Target, a DsrE/DsrF-like protein from Moraxellaceae: MFIDKNQTAMTTLLFTHSPFSDSTKQGIEFIENFYKNSPNSKKINIFLYSDAVYLASRLNWLPSDMPNPVKNFQYLLNKYELSAKACVSTALARGIVDSENAKRHQIHGENIAKSCELVGLGELAMFLHNSNDVYQF

Starting minibinder: MKEEIIEILESDKYDSMAEKQKAIMDLLEDRGIANGTSRDIITDLYNEFKKEDTEEAREAVEILKGAIRAATILHNADIEERNQ

Computed backbone of the complex, before any changes:
């Protein structure tokens, strides 16, 4: 029958640990499991903070026989048409840069992944306001 | 900073309170109020607006509550990282 989209609650995933941490592995598995049961759902907000901002880098490499959590994360973003929002201040401090901030701060180059965006505290505040559930990794 | 927040709240250029909220949070970030260490600064602004009895002050209080929640979560994440 009629489904009111204003009754659909969002879930916020906050990543704060290194891409290679067990916490990040659990967060990636959470995304996979969530969309295995709801393949066209757009109910997840993703926020990256501190060392997790490295998940938003295009400039990463590992040998092909090693699991690459950065590429796995970005593959899931593309597969499920998700966007990840990375804290601009902790991203810039770690060398994760988009074109806007490269111009603003006179940095030569940019390396942010296509499905990622540098944002401020306001985006997290909005995610929290619109979410019934918040998971931290 | 208080006057700049009031200018945003009074402006016709925003289509929703959510857009005003984003603009206010972007203003805070431009002034270095952007992470878990910002909680005290945001709380001070909240307390300044809480003393006033205007519609703009009430709107600012609600927006700043959300900012305090976000900053608190990030503050706790910063504490956890420092203890590792």
């Amino acid at each position: 029958m009629f489904i009111d989209k204003n009754q659909t609650a969002m879930t916020t995933l906050l990543f704060t640990h290194s891409p290679f941490s067990d916490s990040t592995k659990q967060g990636i598995e959470f995304i996979e499991n969530f969309y295995k049961n709801s393949p066209n759902s757009k109910k997840i907000n993703i926020f990256l903070y501190s060392d997790a901002v490295y998940l938003a880098s295009r400039l990463n490499w590992l040998p092909s026989d090693m699991p690459n959590p950065v590429k796995n994360f970005q593959y899931l973003l593309n597969k499920y048409e998700l966007s990840a929002k990375a804290c601009v201040s902790t991203a810039l401090a770690r060398g994760i840069v988009d074109s806007e901030n490269a111009k603003r701060h006179q940095i030569h180059g940019e390396n942010i992944a296509k499905s990622c965006e540098l944002v401020g505290l306001g985006e997290l505040a909005m995610f929290l306001h619109n979410s019934n559930d918040v998971y931290q990794f | 900073m208080k006057e700049e927040i009031i200018e945003i709240l009074e402006s016709d250029k925003y289509d929703s309170m959510a857009e005003k909220q984003k603009a206010i949070m972007d203003l805070l970030e431009d002034r270095g109020i952007a992470n878990g260490t910002s909680r005290d600064i945001i709380t001070d602004l909240y307390n300044e607006f809480k003393k006033e009895d205007t519609e703009e002050a009430r709107e600012a209080v609600e927006i700043l509550k959300g900012a305090i929640r976000a900053a608190t979560i990030l503050h706790n994440a910063d504490i956890e990282e420092r203890n590792q």

The site on the target combines a helical stretch from Leu121 to Asn130 with a neighbouring patch around Leu14, Thr16, Tyr49, Ser50 and Arg94. The binder initially lays Met25 and Glu29 of helix 2 against target Gly120 to Gly122. Its helix 4 brings Ala70, Ile73 and Leu74 to the target's leucines, and Ala77, Asp78 and Glu81 to the region of Tyr49. All structures and binding outcomes here come from computational prediction, with nothing measured. Each mutant is built on and compared with the template, the best design so far, and every replacement is in the binder.

The first mutant changes aspartate 78 to valine and glutamate 81 to tyrosine, and ranks far lower. In the template these helix 4 acids form a polar network: Asp78 hydrogen-bonds to target Tyr49, while Glu81 hydrogen-bonds to Ser50 and forms a salt bridge with Arg94. The mutant cannot be placed reliably on the target. Losing the carboxylates is a likely cause, though their roles are not separated.

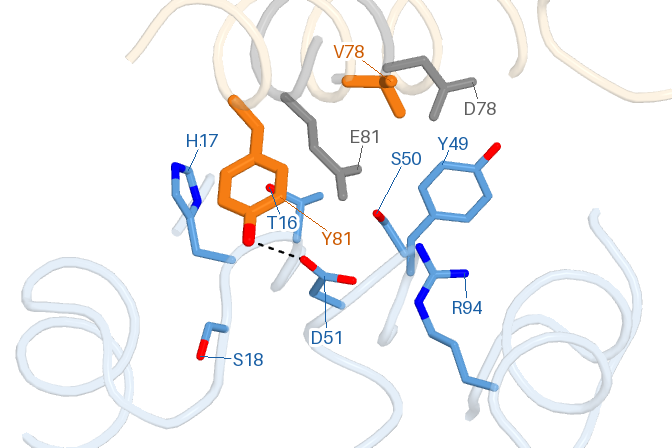
Binder Asp78 to valine and Glu81 to tyrosine near target Tyr49, Ser50 and Arg94, with old side chains gray, new ones orange and target residues blue. Each close-up shows one of several predicted models, with close polar atoms joined by dashes; the text counts only contacts that most of the models share.

With leucine 74 to tyrosine, computed binding goes down sharply. Leu74, in helix 4, nestles among target Leu14, Tyr49, Leu121 and Leu124, whereas the tyrosine mutant yields no dependable complex. A rigid ring tipped with a hydroxyl is probably too long and polar for this hydrophobic pocket.

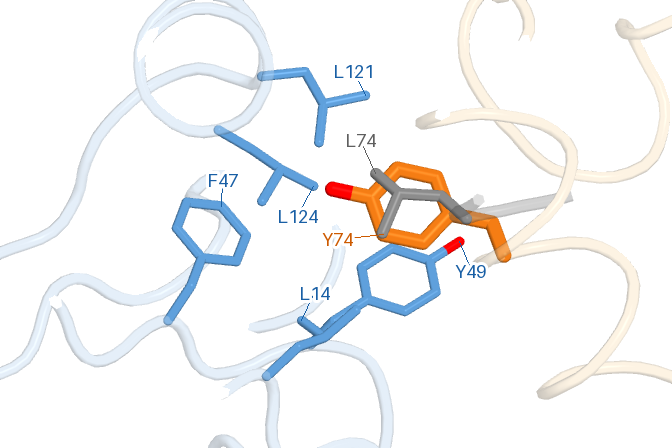
Binder Leu74 to tyrosine, with target Leu14, Tyr49, Leu121 and Leu124.

Serine 38 to alanine together with glycine 66 to serine ranks far higher. Position 38, in helix 3, has no lasting target contact either way. Position 66, in helix 4, goes from grazing target Ala125 to grazing His129. The binder shifts: its Gln21 now lies against and hydrogen-bonds to His129, its Lys22 meets Gly122, and its Ala70 leaves Leu121 and Leu124. Both replacements tend to favor helix formation, which may help, but neither can be credited alone. This mutant becomes the template.

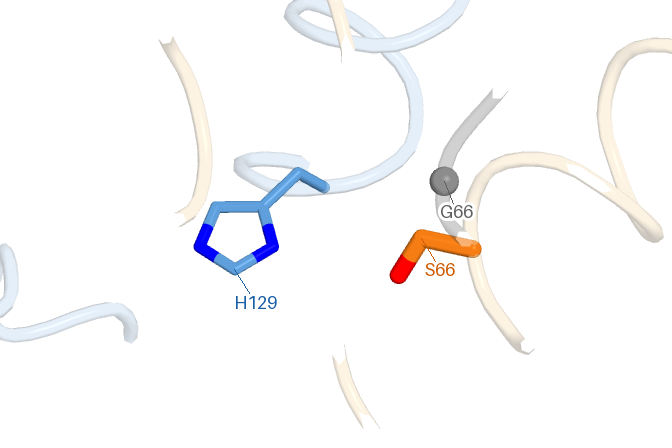
Binder Gly66 to serine, with target His129.

Methionine 17 to threonine, in helix 2, leaves the ranking about the same. Methionine has no stable contact and threonine only brushes target His129, which suggests a peripheral position. Binder Met25 picks up target Ala125 without evident benefit. The template is kept.

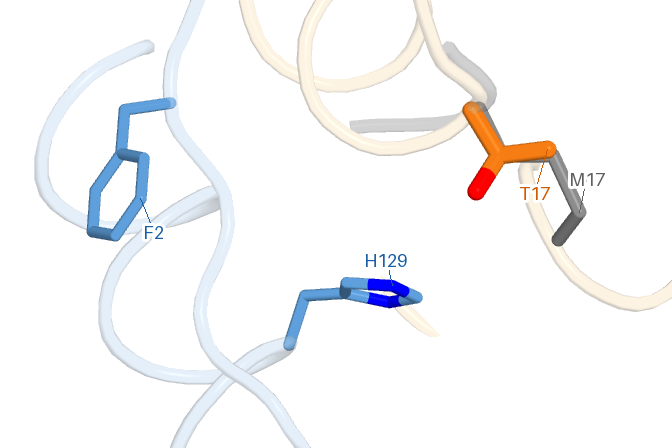
Binder Met17 to threonine, with target Phe2 and His129.

Computed binding hardly moves with alanine 18 to leucine. Both side chains rest on target His129 from helix 2. Binder Gln21 trades its His129 contacts for packing on Ala125, and binder Glu29 gains a hydrogen bond to the Ser89 backbone, so gains and losses may cancel. Alanine stays.

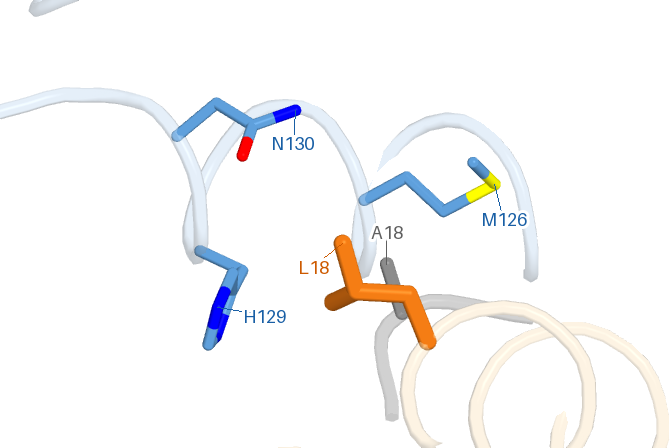
Binder Ala18 to leucine, with target Met126, His129 and Asn130.

Methionine 17 to tryptophan ranks level with the template and is not retained. The indole reaches target Asp4 and His129, where methionine has no firm contact, but extra surface at this edge seems to add little.

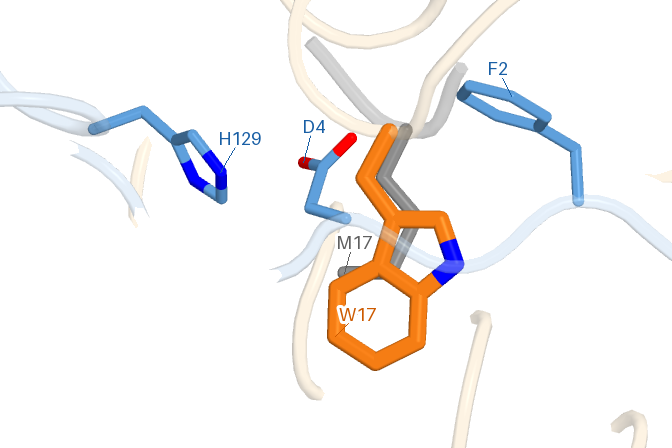
Binder Met17 to tryptophan, with target Phe2, Asp4 and His129.

Glutamate 81 to aspartate is predicted to weaken binding. The shorter acid keeps the salt bridge with target Arg94 and remains near the like-charged Asp51, but loses the hydrogen bond to Ser50. Binder Met17 and Met25 gain packing, yet do not compensate. Reach, as well as charge, appears to matter here.

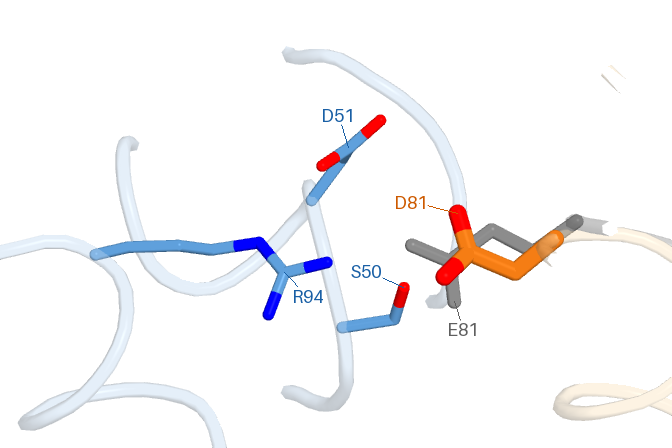
Binder Glu81 to aspartate, with target Ser50, Asp51 and Arg94.

Pairing glutamate 19 to proline with leucine 74 to isoleucine gives a mutant that ranks worse. Position 19 loses a faint contact with target Met126. Ile74 keeps leucine's partners, target Tyr49, Leu121 and Leu124, and adds Leu14, so the contacts do not explain the drop. Proline could disturb helix 2, or the differently branched isoleucine could fit less well.

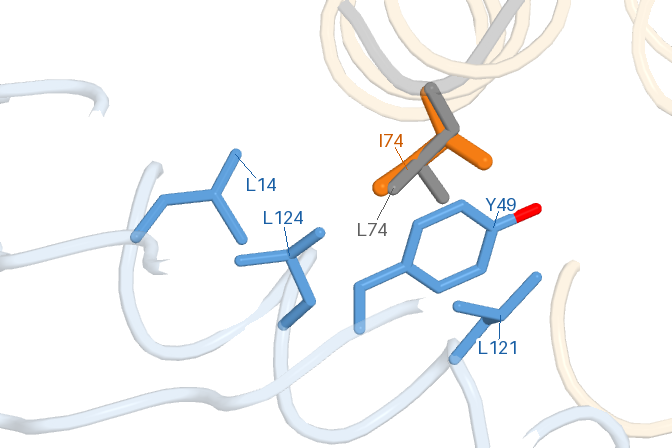
Binder Leu74 to isoleucine, with target Leu14, Tyr49, Leu121 and Leu124.

The aspartate 26 to leucine mutant is far inferior by the score. From helix 2, Asp26 hydrogen-bonds to the backbone of target Gly122, whereas leucine finds no consistent partner. Binder Glu29 also loses a hydrogen bond to Ser89. New contacts, including a salt bridge from binder Lys22 to Glu123, do not make up for this. The acid probably caps exposed backbone at the start of the target helix, which a hydrocarbon cannot do.

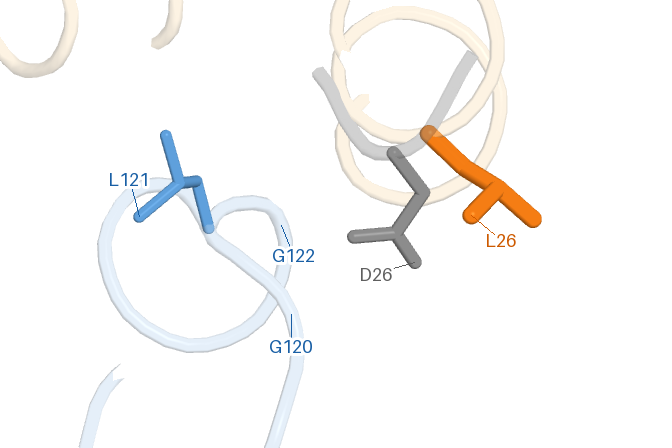
Binder Asp26 to leucine, with target Gly120, Leu121 and Gly122.

Alanine 77 to tryptophan ranks lower. The helix 4 alanine sits against target Thr16 and Tyr49. Tryptophan keeps both and extends to His17, but binder Glu80 loses its hydrogen bond to that histidine. The bulky ring may crowd out a useful polar interaction.

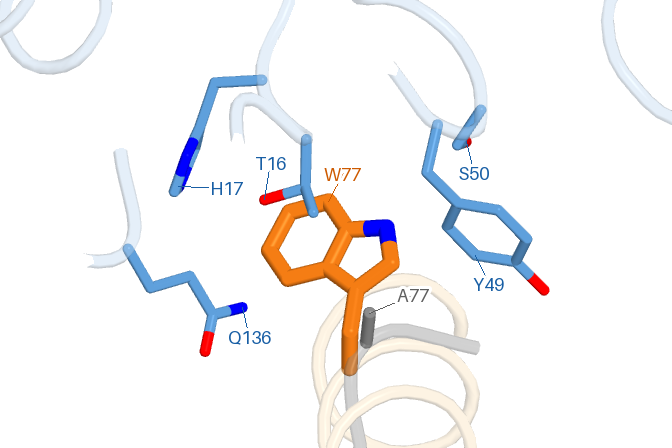
Binder Ala77 to tryptophan, with target Thr16, His17 and Tyr49.

Glutamate 59 to asparagine makes no real difference to computed binding. Neither helix 4 side chain engages the target steadily, so the charge here seems unimportant. The template is unchanged.

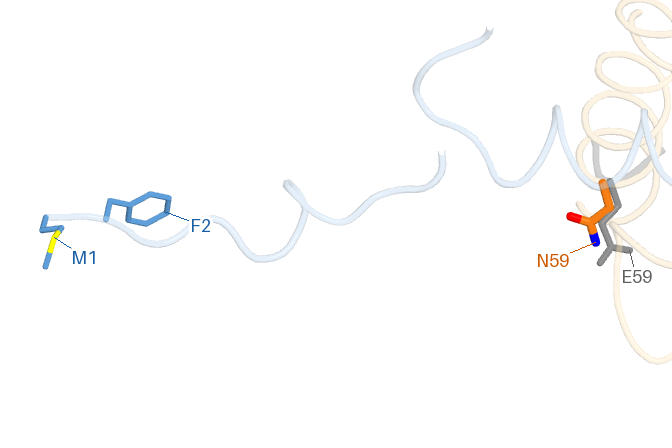
Binder Glu59 to asparagine, with target Met1 and Phe2.

Glutamine 21 to serine is predicted to strengthen binding greatly. Gln21 lies against target His129 and hydrogen-bonds to it, while the small serine sits on Ala125 instead. Binder Ser66 takes over hydrogen bonding to His129, and binder Met17 and Met25 gain packing on His129 and Ala125 respectively, although Glu29 loses its bond to Ser89. Removing bulk plausibly lets helices 2 and 4 settle more closely around the target helix. The replacement is carried into the template.

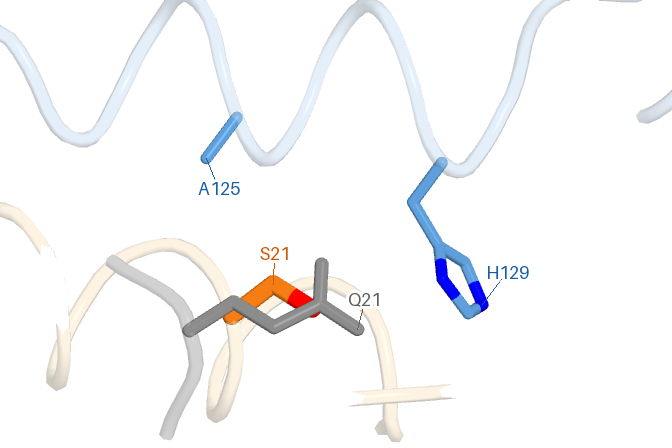
Binder Gln21 to serine, with target Ala125 and His129.

Reversing a charge in helix 4, glutamate 62 to arginine, leaves the ranking essentially unchanged. Both residues merely skim target His129, probably too loosely for charge to count. Glutamate stays.

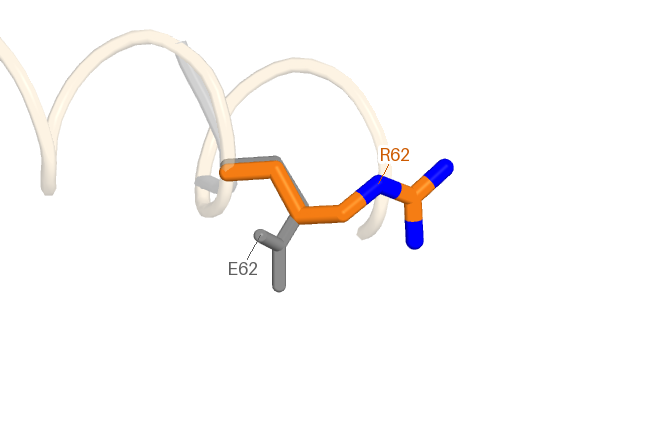
Binder Glu62 to arginine, with no target residue near enough to draw.

Methionine 17 to glutamine also ranks about the same and is not adopted. Met17 now rests on target His129, and glutamine keeps that contact while adding a hydrogen bond. At an exposed edge, such a bond may be worth little more than one to water.

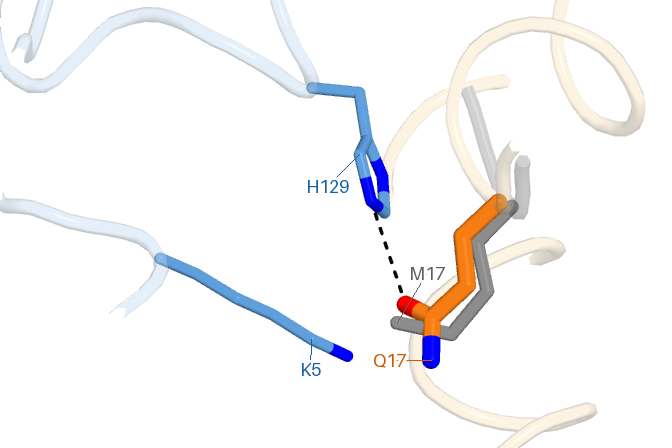
Binder Met17 to glutamine, with target Lys5 and His129.

Computed binding goes down steeply with alanine 67 to tryptophan. The helix 4 alanine only just reaches target Ala125. Tryptophan presses against it, and binder Ser21 loses its own contact there, though Met25 gains Gly122. The ring likely intrudes on space needed for a close approach.

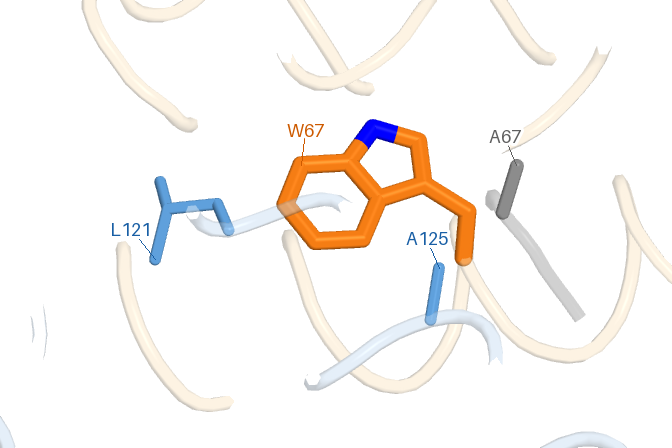
Binder Ala67 to tryptophan, with target Leu121 and Ala125.

Serine 21 to methionine plus alanine 70 to lysine ranks much worse. Both positions keep target Ala125 and now reach His129, and Lys70 exchanges Leu124 for Leu128. Binder Ser66 loses its hydrogen bond to His129, Met17 leaves that histidine, and Met25 leaves Leu121. New hydrogen bonds to target Ser89 and His17 do not rescue the mutant. Crowding, or a charge against nonpolar surface, could be responsible, and neither replacement is isolated.

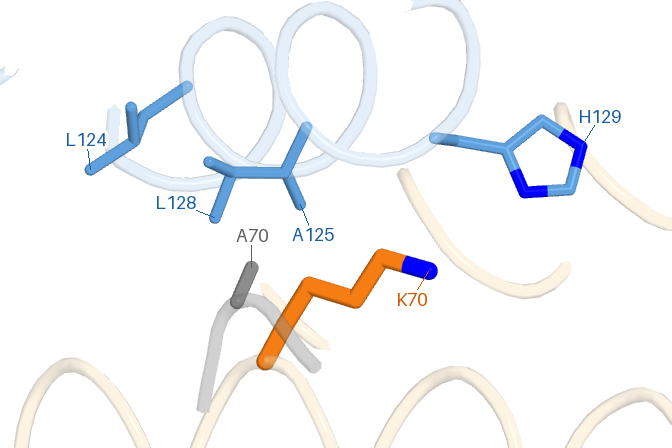
Binder Ala70 to lysine, with target Leu124, Ala125, Leu128 and His129.

Alanine 18 to asparagine with aspartate 78 to tryptophan is predicted to weaken binding severely. Asn18 retains target Met126 and His129 and adds a hydrogen bond to Asn130. Trp78, however, gives up both the hydrogen bond and the packing with Tyr49, and binder Ser21 slips off Ala125. Losing Asp78 is the more obvious suspect, but the pairing leaves this unproven.

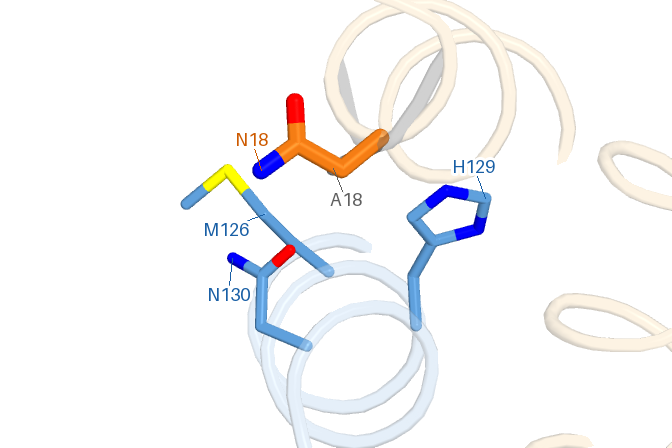
Binder Ala18 to asparagine, with target Met126, His129 and Asn130.

Combining lysine 22 to histidine with asparagine 35 to aspartate ranks far lower. In helix 2, His22 keeps lysine's packing on target Gly122 and Met126 and adds a hydrogen bond to Glu123. In helix 3, Asp35 hydrogen-bonds to target Tyr49 just as asparagine does. These contacts do not account for the decline. The pair makes the binder more negative near an acidic residue of the target, which might contribute.

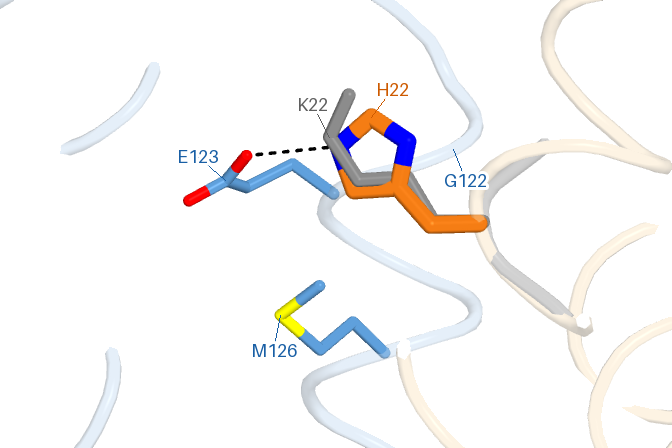
Binder Lys22 to histidine, with target Gly122, Glu123 and Met126.

The best design overall carries glutamine 21 to serine, serine 38 to alanine and glycine 66 to serine. It ranks far higher than the starting binder, and its interface is predicted with confidence.

Final sequence: MKEEIIEILESDKYDSMAEKSKAIMDLLEDRGIANGTARDIITDLYNEFKKEDTEEAREAVEILKSAIRAATILHNADIEERNQ

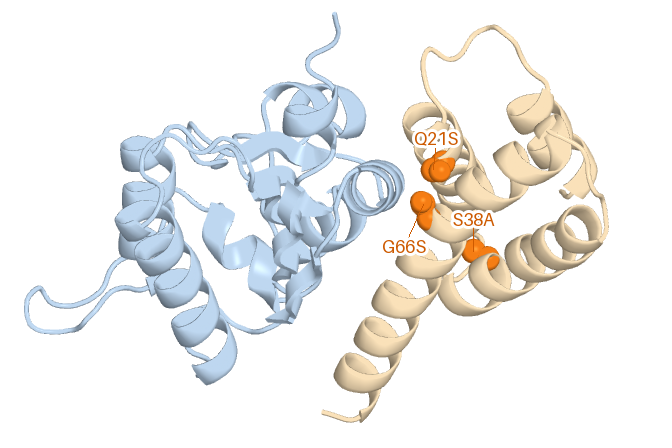
The whole final complex, with the target pale blue, the binder pale orange and the side chains that differ from the start as orange spheres.

For this target, the predictions favor small binder residues around its Ala125 and His129: serine at 21, alanine at 67 and, with less direct evidence, serine at 66 and alanine at 70. They favor leucine at binder position 74, among target Tyr49, Leu121 and Leu124, with Met25 also covering Leu121 and a small Ala77 against Thr16 and Tyr49.

The preferred polar anchors are binder Asp26 at the target's Gly122 backbone, the full-length Glu81 reaching Ser50 and Arg94, and probably Asp78 at Tyr49. Binder Lys22 and Asn35 are best left in place, since changing them together ranks poorly. Binder positions 17, 59 and 62 tolerate the replacements tried, as does 18 with leucine. The predictions argue against large aromatics at binder positions 67, 74 and 77, against trading the acidic anchors for hydrophobic side chains, and against assuming that an added contact improves the fit.